The starting design is a 70-residue minibinder that lays two helices and their connecting loop against its target, a bacterial DUF5615 family PIN-like protein.

Target sequence: MKILLDHNLDRRLKNSLSDFECWTTQEMGWSNAQNGELLSLAEVEGFAVLLTADANIKAQQNLSGRLISVLVLRALNNRLVTHIEMLEDVRSELSKIRKGEVVEIFHR

Starting design: DRRLSRREARRVFLRAFFRFLPYLSRIPQDSRLYRRTIRVLRYILREMRSERMIERRFRRLRRYVRRRLQ

Predicted complex (target, then binder):
């Protein structure tokens, strides 16, 4: 499973996801791509999931019919340690997420 | 027209892809046309190593999509 980390996540989070094929938008050269552009690029590159902290993506983007899914980290803050604490739940959702879904994970 | 490295081909692809984005954004993403377009784009990215051929393929794809959106 190939996972893309959005530019609103701390790049160091990748180090705690070494069990997956994980890439950052910075590594892909997509730091300036947003919204539908990012999703379309990720689909073309064969990413299965975009991991993001953008709480508005579910309301702003219609993923119906897309080949990629989105996993949204929802927390009171978006610090690296907070997101690391969520990774067990992330792994659980990754095992069952389906194409075109937006799934939200809440810290606590 | 020389054979590009993977890194060079990727740069050529991205330049052409950003020019193509306005057409892609008009395709309903739950349509068969969208899924077909993504598959063609994946092919270009993975298989093509000629700058001229990449640019020509994007021009053909843009023309194909534009006709279907009219």
């Amino acid at each position: 499973m190939k996972i893309l980390l959005d530019h609103n996540l701390d790049r160091r989070l990748k180090n705690s996801l070494s069990d997956f094929e994980c890439w950052t938008t910075q590594e892909m050269g997509w730091s300036n791509a947003q919204n539908g552009e990012l999703l379309s690029l990720a689909e073309v590159e064969g990413f299965a999931v975009l991991l993001t902290a953008d709480a508005n993506i579910k309301a702003q983007q219609n993923l119906s019919g897309r080949l990629i899914s989105v996993l949204v980290l929802r927390a009171l803050n978006n610090r690296l340690v907070t997101h690391i604490e969520m990774l067990e739940d992330v792994r659980s959702e990754l095992s069952k997420i389906r194409k075109g879904e937006v799934v939200e994970i809440f810290h606590r | 027209d020389r054979r590009l490295s993977r890194r060079e081909a990727r740069r050529v692809f991205l330049r052409a892809f950003f020019r193509f984005l306005p057409y892609l954004s008009r395709i309903p993403q739950d349509s068969r046309l969208y899924r077909r377009t993504i598959r063609v784009l994946r092919y270009i990215l993975r298989e093509m190593r000629s700058e001229r051929m990449i640019e020509r393929r994007f021009r053909r794809l843009r023309r194909y999509v534009r006709r279907r959106l009219q």

From the binder's first helix, Phe13, Phe17, Phe18 and Leu21 cover a target helix bearing Glu37, Ser40, Leu41 and Val44, while Arg10 forms a salt bridge with target Glu45. The binder's Gln29 reaches the target loop at Asn62 and Arg66. In the binder's second helix, Tyr34 hydrogen-bonds to target Ser40, Glu43 and Arg66, and Ile38, Leu41 and Arg42 gather around target Val44.

All structures and binding outcomes here are computed from models, not measured. Mutations are in the binder, and each mutant is built on the current lead and compared with it.

## Mutant 1

Is Leu24Ile predicted to be neutral for binding?

Result: Yes, and the starting design remains the lead. Leu24 only grazes target Ser40, and isoleucine finds no lasting contact. The binder repositions, its Phe13 leaving target Val44 and its Ile38 leaving target Leu67, at no apparent net cost.

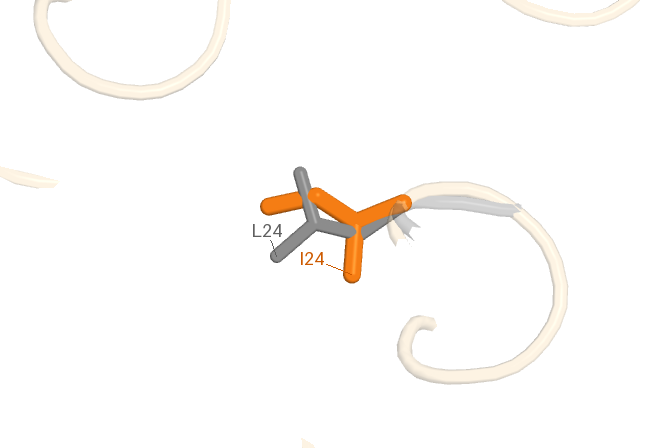
Leu24Ile, with the earlier binder overlaid on the new pose, shows the old side chain in gray and the new in orange; target residues, blue in these close-ups, are too distant to appear. Here and below, any dashes link polar atoms that lie close in one sampled model; the text goes by what most predictions agree on, which may be fewer bonds.

## Mutant 2

Does Gln29Val + Arg32Ala strengthen or weaken the modelled complex?

Result: It strengthens it and becomes the lead. Val29 still rests on target Arg66 but gives up glutamine's hydrogen bonds to that residue and the Asn62 backbone. Position 32 has no stable contact before or after, and binder Ile38 loses target Glu43 and Leu67. These contacts do not explain the gain.

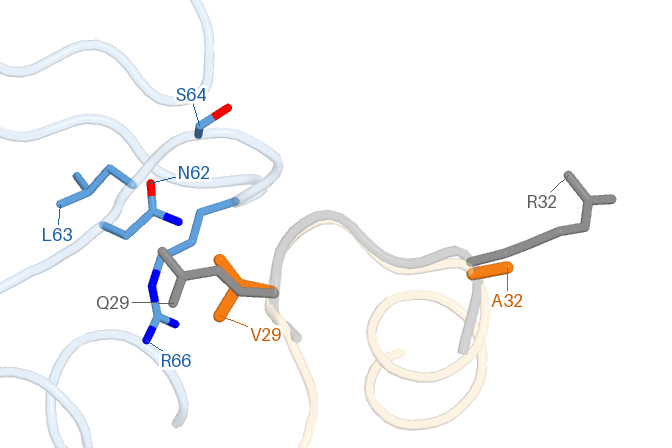
Gln29Val + Arg32Ala is shown with target Asn62, Leu63, Ser64 and Arg66.

## Mutant 3

Is Leu24Arg + Arg42Leu tolerated without loss of predicted affinity?

Result: No, predicted affinity falls. Leu42 loses arginine's hydrogen bond to the target Glu43 backbone and its packing on Val44, while Arg24 finds no partner. The binder settles differently, bringing its Arg39 near target Arg66. Both the lost contacts and this meeting of positive charges may contribute.

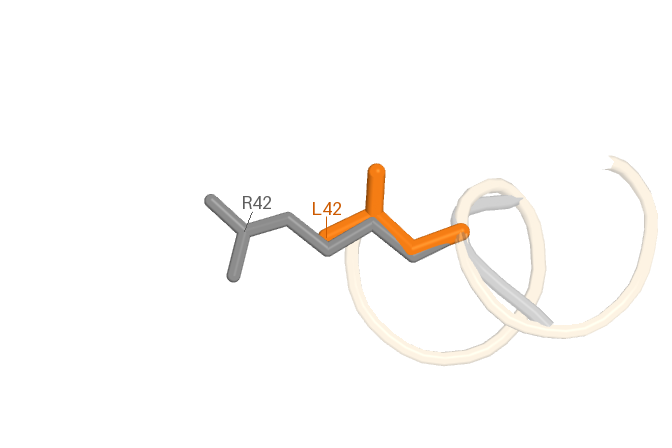
Arg42Leu is shown with the earlier binder overlaid on the new pose and no target residue near enough to draw.

## Mutant 4

Is Ile38Thr + Arg42Trp favourable or unfavourable for predicted binding?

Result: Unfavourable. Both original side chains lie against target Val44, and Arg42 also bonds to the Glu43 backbone. Neither the small, polar threonine nor the bulky tryptophan holds a contact. A new salt bridge from binder Arg68 to target Glu43 apparently cannot compensate.

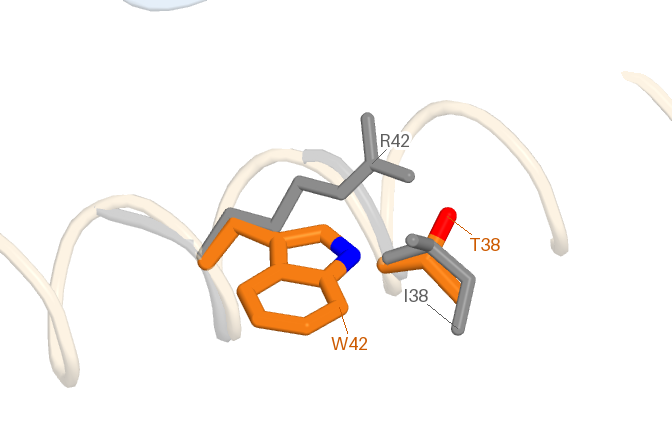
Ile38Thr + Arg42Trp is shown with the earlier binder overlaid on the new pose and no target residue within drawing range.

## Mutant 5

Would dropping Phe13Tyr + Asp30Gln from the panel mean missing a better predicted binder?

Result: No, predicted binding declines. Phe13 sits against target Val44, whereas tyrosine only brushes it. Gln30 packs against target Ser64, which aspartate hardly reaches. The added hydroxyl at position 13 may suit a nonpolar contact poorly, though neither mutation is tested alone.

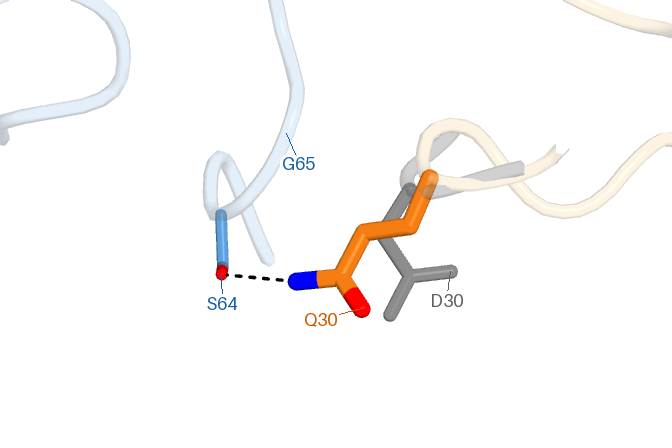
Asp30Gln is shown beside target Ser64 and Gly65.

## Mutant 6

Is Phe18Arg + Leu21Arg a neutral change in the model?

Result: No, it is beneficial, and this mutant takes the lead. Position 18 trades packing on target Leu41 for a salt bridge with Glu37, and Arg21 lies against Glu37 as leucine did. As the binder adjusts, its Leu14 meets target Trp30 and its Ile38 regains target Glu43. Positive charge plausibly suits this acidic spot, but the mutations share the credit.

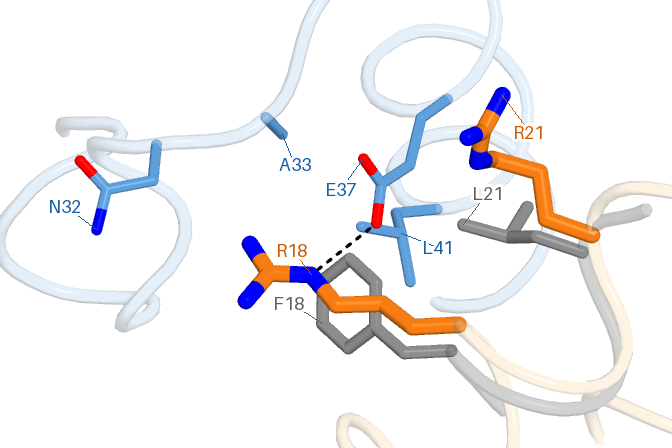
Phe18Arg + Leu21Arg is shown with target Asn32, Ala33, Glu37 and Leu41.

## Mutant 7

Does Phe17His strengthen or weaken the predicted complex?

Result: It weakens it greatly. Phe17 spans target Glu37 and Leu41, while histidine keeps only Leu41, and binder Ile38 slips off target Glu43. The smaller, more polar ring probably covers this face of the helix poorly.

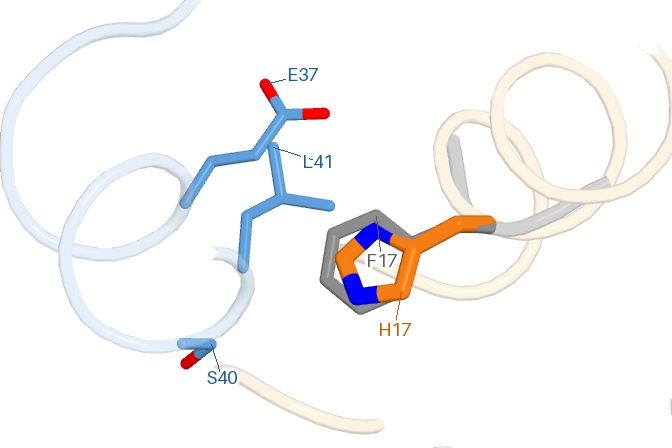
Phe17His is shown with target Glu37, Ser40 and Leu41.

## Mutant 8

Is Val29His + Arg46Tyr tolerated without loss of modelled affinity?

Result: Yes, modelled affinity even improves, making this the lead. Valine merely leans on target Asn62 and Arg66. Histidine hydrogen-bonds to the Asn62 backbone and to Arg66, and lies against Gly65 and Arg66. Tyr46 hydrogen-bonds to target Glu45, which arginine only skims. Either set of new polar contacts could account for the gain.

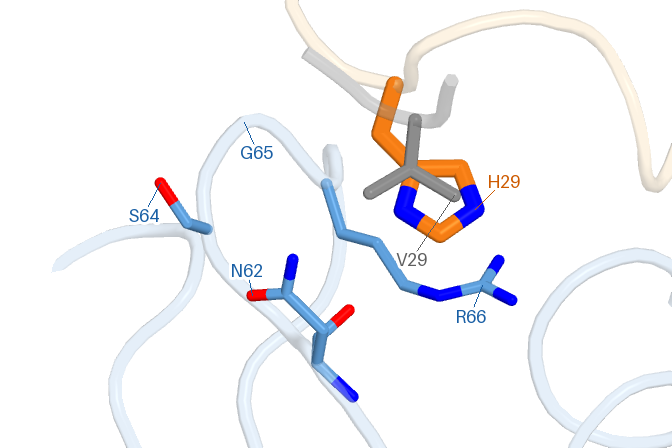
Val29His is shown with target Asn62, Ser64, Gly65 and Arg66.

## Mutant 9

Does the model find Arg21Leu + His29Thr favourable or unfavourable?

Result: Strongly unfavourable. No reliable binding arrangement emerges, so new contacts cannot be read. The mutations remove Arg21 from target Glu37 and His29 from the target loop. Threonine may be too short for histidine's bonds, but earlier leads manage with Leu21 and Val29, so the severity is unexplained.

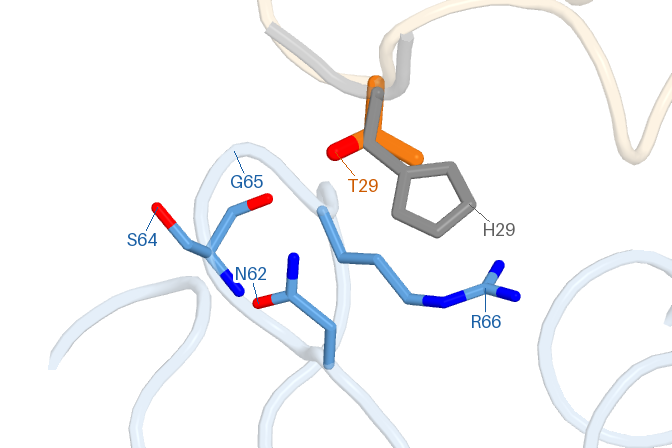
His29Thr, overlaid on the earlier design's pose, is shown with target Asn62, Ser64, Gly65 and Arg66.

## Mutant 10

Would leaving out Leu14Lys + Arg18Asp mean overlooking a better predicted binder?

Result: No, predicted binding drops sharply, and the model cannot place the binder with confidence. In the lead, Leu14 rests on target Leu41 and Arg18 pairs with target Glu37. Lysine would bring charge to a nonpolar contact, and aspartate would turn attraction into repulsion.

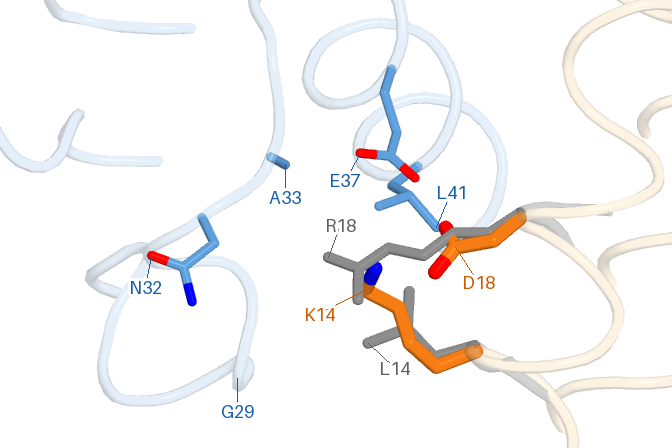
Leu14Lys + Arg18Asp, overlaid on the earlier design's pose, is shown with target Gly29, Asn32, Ala33, Glu37 and Leu41.

## Mutant 11

Is Arg21Phe neutral as far as predicted binding goes?

Result: No, it is beneficial and is carried forward. Arginine lies against target Glu37, while phenylalanine covers both Glu37 and Gly36. Glycine has no side chain, so it probably leaves a surface that a flat ring can approach closely. The gain comes although binder Ile38 loses target Leu67 and binder Leu45 loses target Val44.

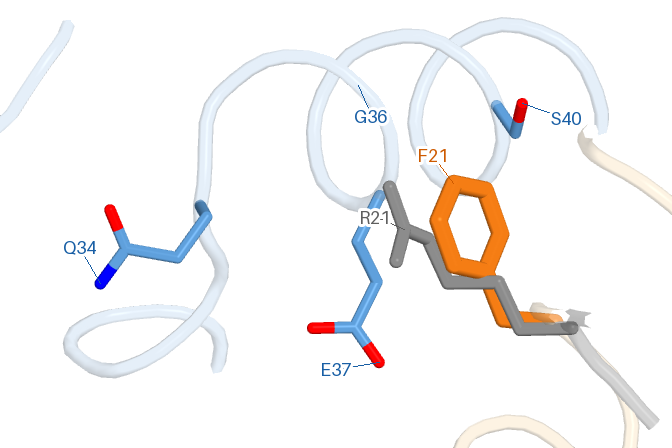
Arg21Phe is shown with target Gln34, Gly36, Glu37 and Ser40.

## Mutant 12

Does Phe17Leu + Tyr34Phe tighten or loosen the modelled complex?

Result: It loosens it greatly, leaving no trustworthy pose. Phe17 covers target Glu37, Ser40 and Leu41, and leucine offers less surface. Phe34 lacks the hydroxyl that lets tyrosine bond to target Ser40, Glu43 and Arg66. Either loss could be responsible.

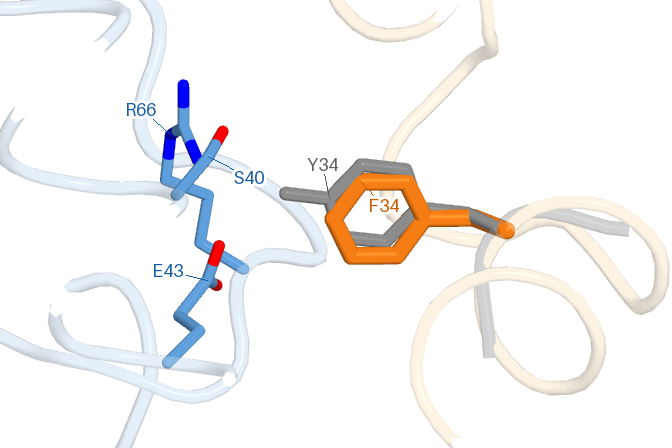
Tyr34Phe, overlaid on the earlier design's pose, is shown with target Ser40, Glu43 and Arg66.

## Mutant 13

Can the lead take Ile38Phe + Arg42Lys without losing predicted affinity?

Result: No, much of that affinity is lost. Phe38 adds target Ser40 to isoleucine's contacts with Glu43 and Val44. Lys42 stays against target Val44 but lacks arginine's bonds to the Glu43 and Val44 backbone. Binder Arg10, His29 and Tyr34 also lose hydrogen bonds, to target Met28, Arg66 and Ser40 respectively. Extra packing here and elsewhere seems a poor trade for them.

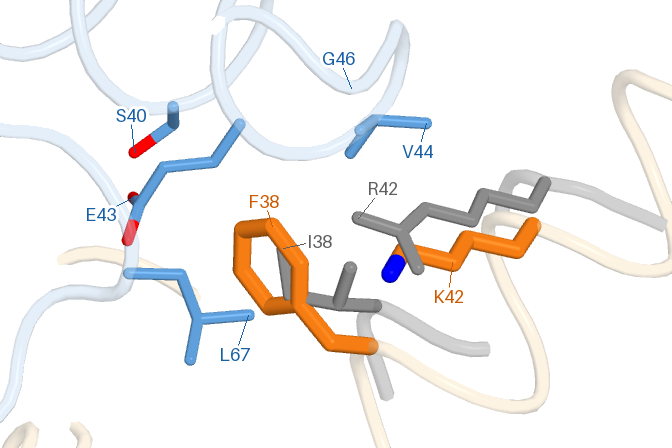
Ile38Phe + Arg42Lys is shown with target Ser40, Glu43, Val44, Gly46 and Leu67.

## Mutant 14

Is Tyr34Asp expected to help or harm binding?

Result: It is expected to do severe harm, and no dependable pose is found. Tyr34 rests on target Glu43 and bonds to it, Ser40 and Arg66. Aspartate is probably too short to bridge them, and would bring negative charge toward Glu43.

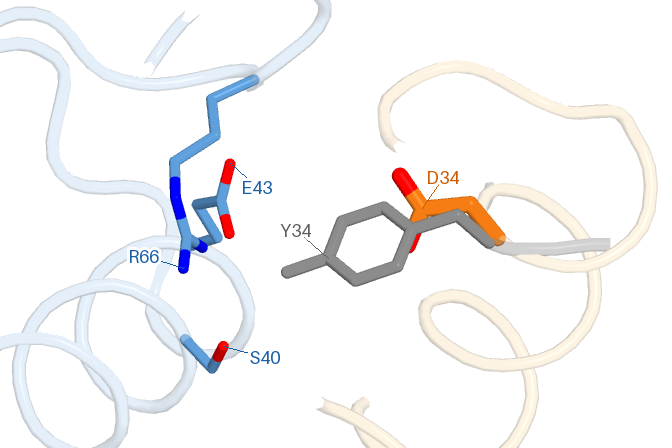
Tyr34Asp, overlaid on the earlier design's pose, is shown with target Ser40, Glu43 and Arg66.

## Mutant 15

If Phe17Tyr + Phe21Arg were skipped, would a better predicted binder be missed?

Result: No, predicted binding is far weaker. Tyr17 keeps target Leu41 but loses Glu37 and Ser40. Arg21 gains a salt bridge with target Glu37 but uncovers Gly36. Binder Leu14 also leaves target Trp30 and Leu41, and His29 loses its bond to target Asn62, despite small gains elsewhere. Reversing Arg21Phe likely explains part of the decline, and the hydroxyl at position 17 may add to it.

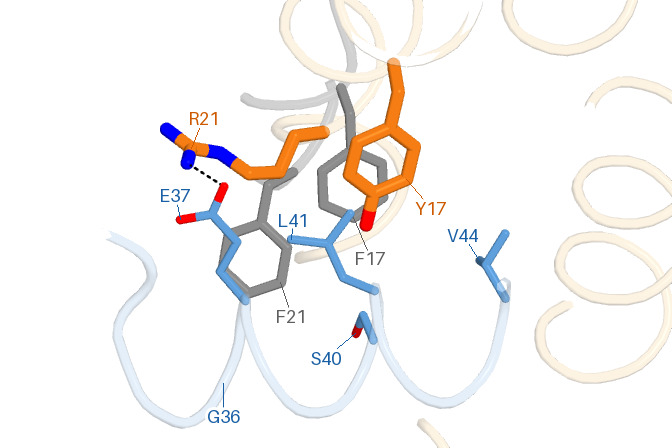
Phe17Tyr + Phe21Arg is shown with target Gly36, Glu37, Ser40, Leu41 and Val44.

## Mutant 16

Does Arg18Gln + Arg42Gln leave predicted binding unchanged?

Result: No, it is highly detrimental, and the binder's placement becomes uncertain. Neutral glutamine cannot reproduce Arg18's salt bridge with target Glu37, and may be too short for Arg42's bonds to the target Glu43 and Val44 backbone. The pair also removes positive charge facing an acidic helix.

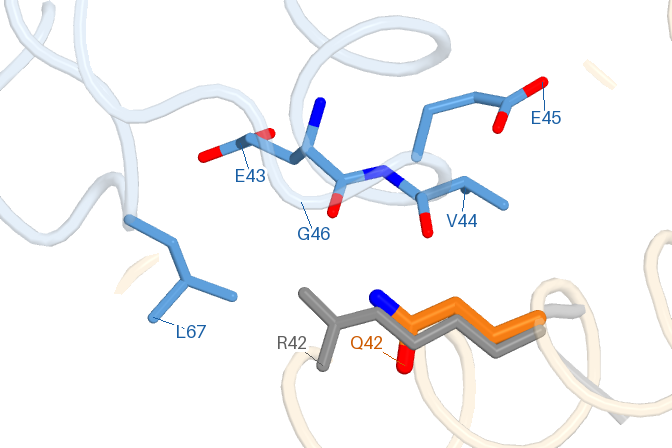
Arg42Gln, overlaid on the earlier design's pose, is shown with target Glu43, Val44, Glu45, Gly46 and Leu67.

## Mutant 17

Does Asp30Pro strengthen or weaken the computed complex?

Result: It weakens it. Aspartate only grazes target Gly65, and proline grazes Ser64 and Gly65, so the contacts explain little. Proline may constrain the binder loop that carries His29.

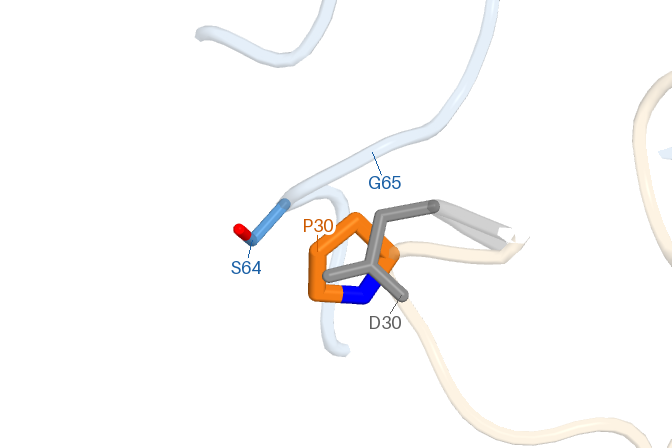
Asp30Pro is shown beside target Ser64 and Gly65.

## Mutant 18

Is Phe21Pro tolerated with predicted affinity intact?

Result: No, the predicted loss is large. Proline keeps target Glu37 but loses phenylalanine's contact with Gly36. Binder Leu24 now meets target Ser40, but the salt bridge from binder Arg18 to target Glu37 breaks. Proline cannot donate a backbone hydrogen bond and may distort the first helix.

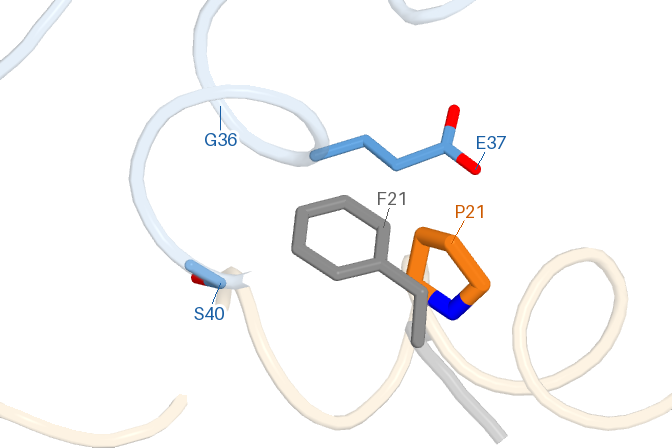
Phe21Pro is shown with target Gly36, Glu37 and Ser40.

## Mutant 19

Is Arg18Lys + His29Leu favourable or unfavourable in the model?

Result: Strongly unfavourable, with no convincing placement on the target. Lysine keeps the charge but may not match arginine's reach to target Glu37. Leucine's side chain cannot make histidine's hydrogen bonds to target Asn62 and Arg66. Their separate effects are unknown.

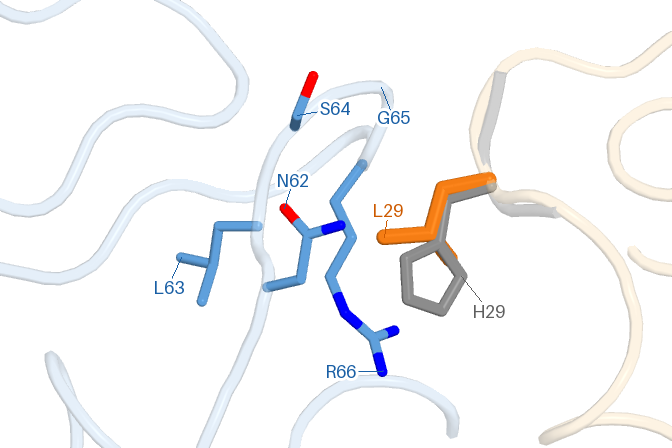
His29Leu, overlaid on the earlier design's pose, is shown with target Asn62, Leu63, Ser64, Gly65 and Arg66.

## The final design

The best design overall is mutant 11, which differs from the start by Phe18Arg + Leu21Phe + Gln29His + Arg32Ala + Arg46Tyr. It is predicted to bind far better than the starting design, and its interface is modelled with confidence.

Final design: DRRLSRREARRVFLRAFRRFFPYLSRIPHDSALYRRTIRVLRYILYEMRSERMIERRFRRLRRYVRRRLQ

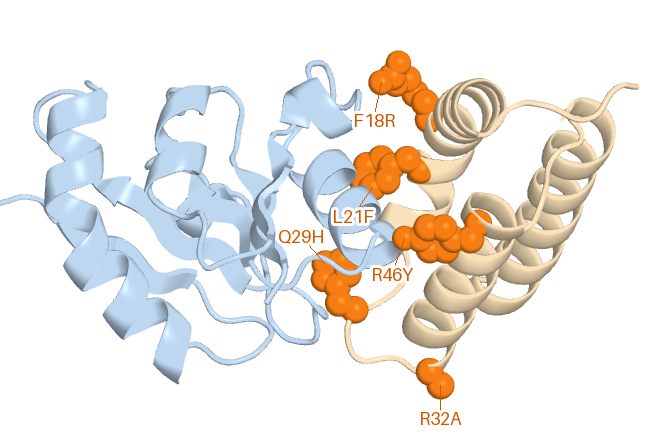
The whole final complex shows the target in pale blue and the binder in pale orange, with side chains that differ from the start as orange spheres.

## What this target wants

The predictions favour nonpolar cover for the target helix from Gly36 to Val44. Binder Phe17 over Glu37, Ser40 and Leu41, and Phe21 over Gly36 and Glu37, both have support from single mutations. Binder Leu14 covers target Trp30 and Leu41, while binder Ile38 and Leu41 lie against target Val44.

Around that packing, they favour long or ring-shaped polar side chains. Binder Arg10 and Arg18 pair with target Glu45 and Glu37, Arg42 bonds to the target Glu43 and Val44 backbone, and Tyr34 links target Ser40, Glu43 and Arg66. Binder His29 holds the target loop at Asn62 and Arg66, and Tyr46 reaches target Glu45. Of these, only Tyr34 is tested by a single mutation.

The models disfavour histidine at binder position 17, aspartate at 34 and proline at 21 or 30. Every paired mutant that replaces Arg18, His29 or Arg42 also fares worse, even with lysine standing in for arginine, so keeping those side chains is the safer choice.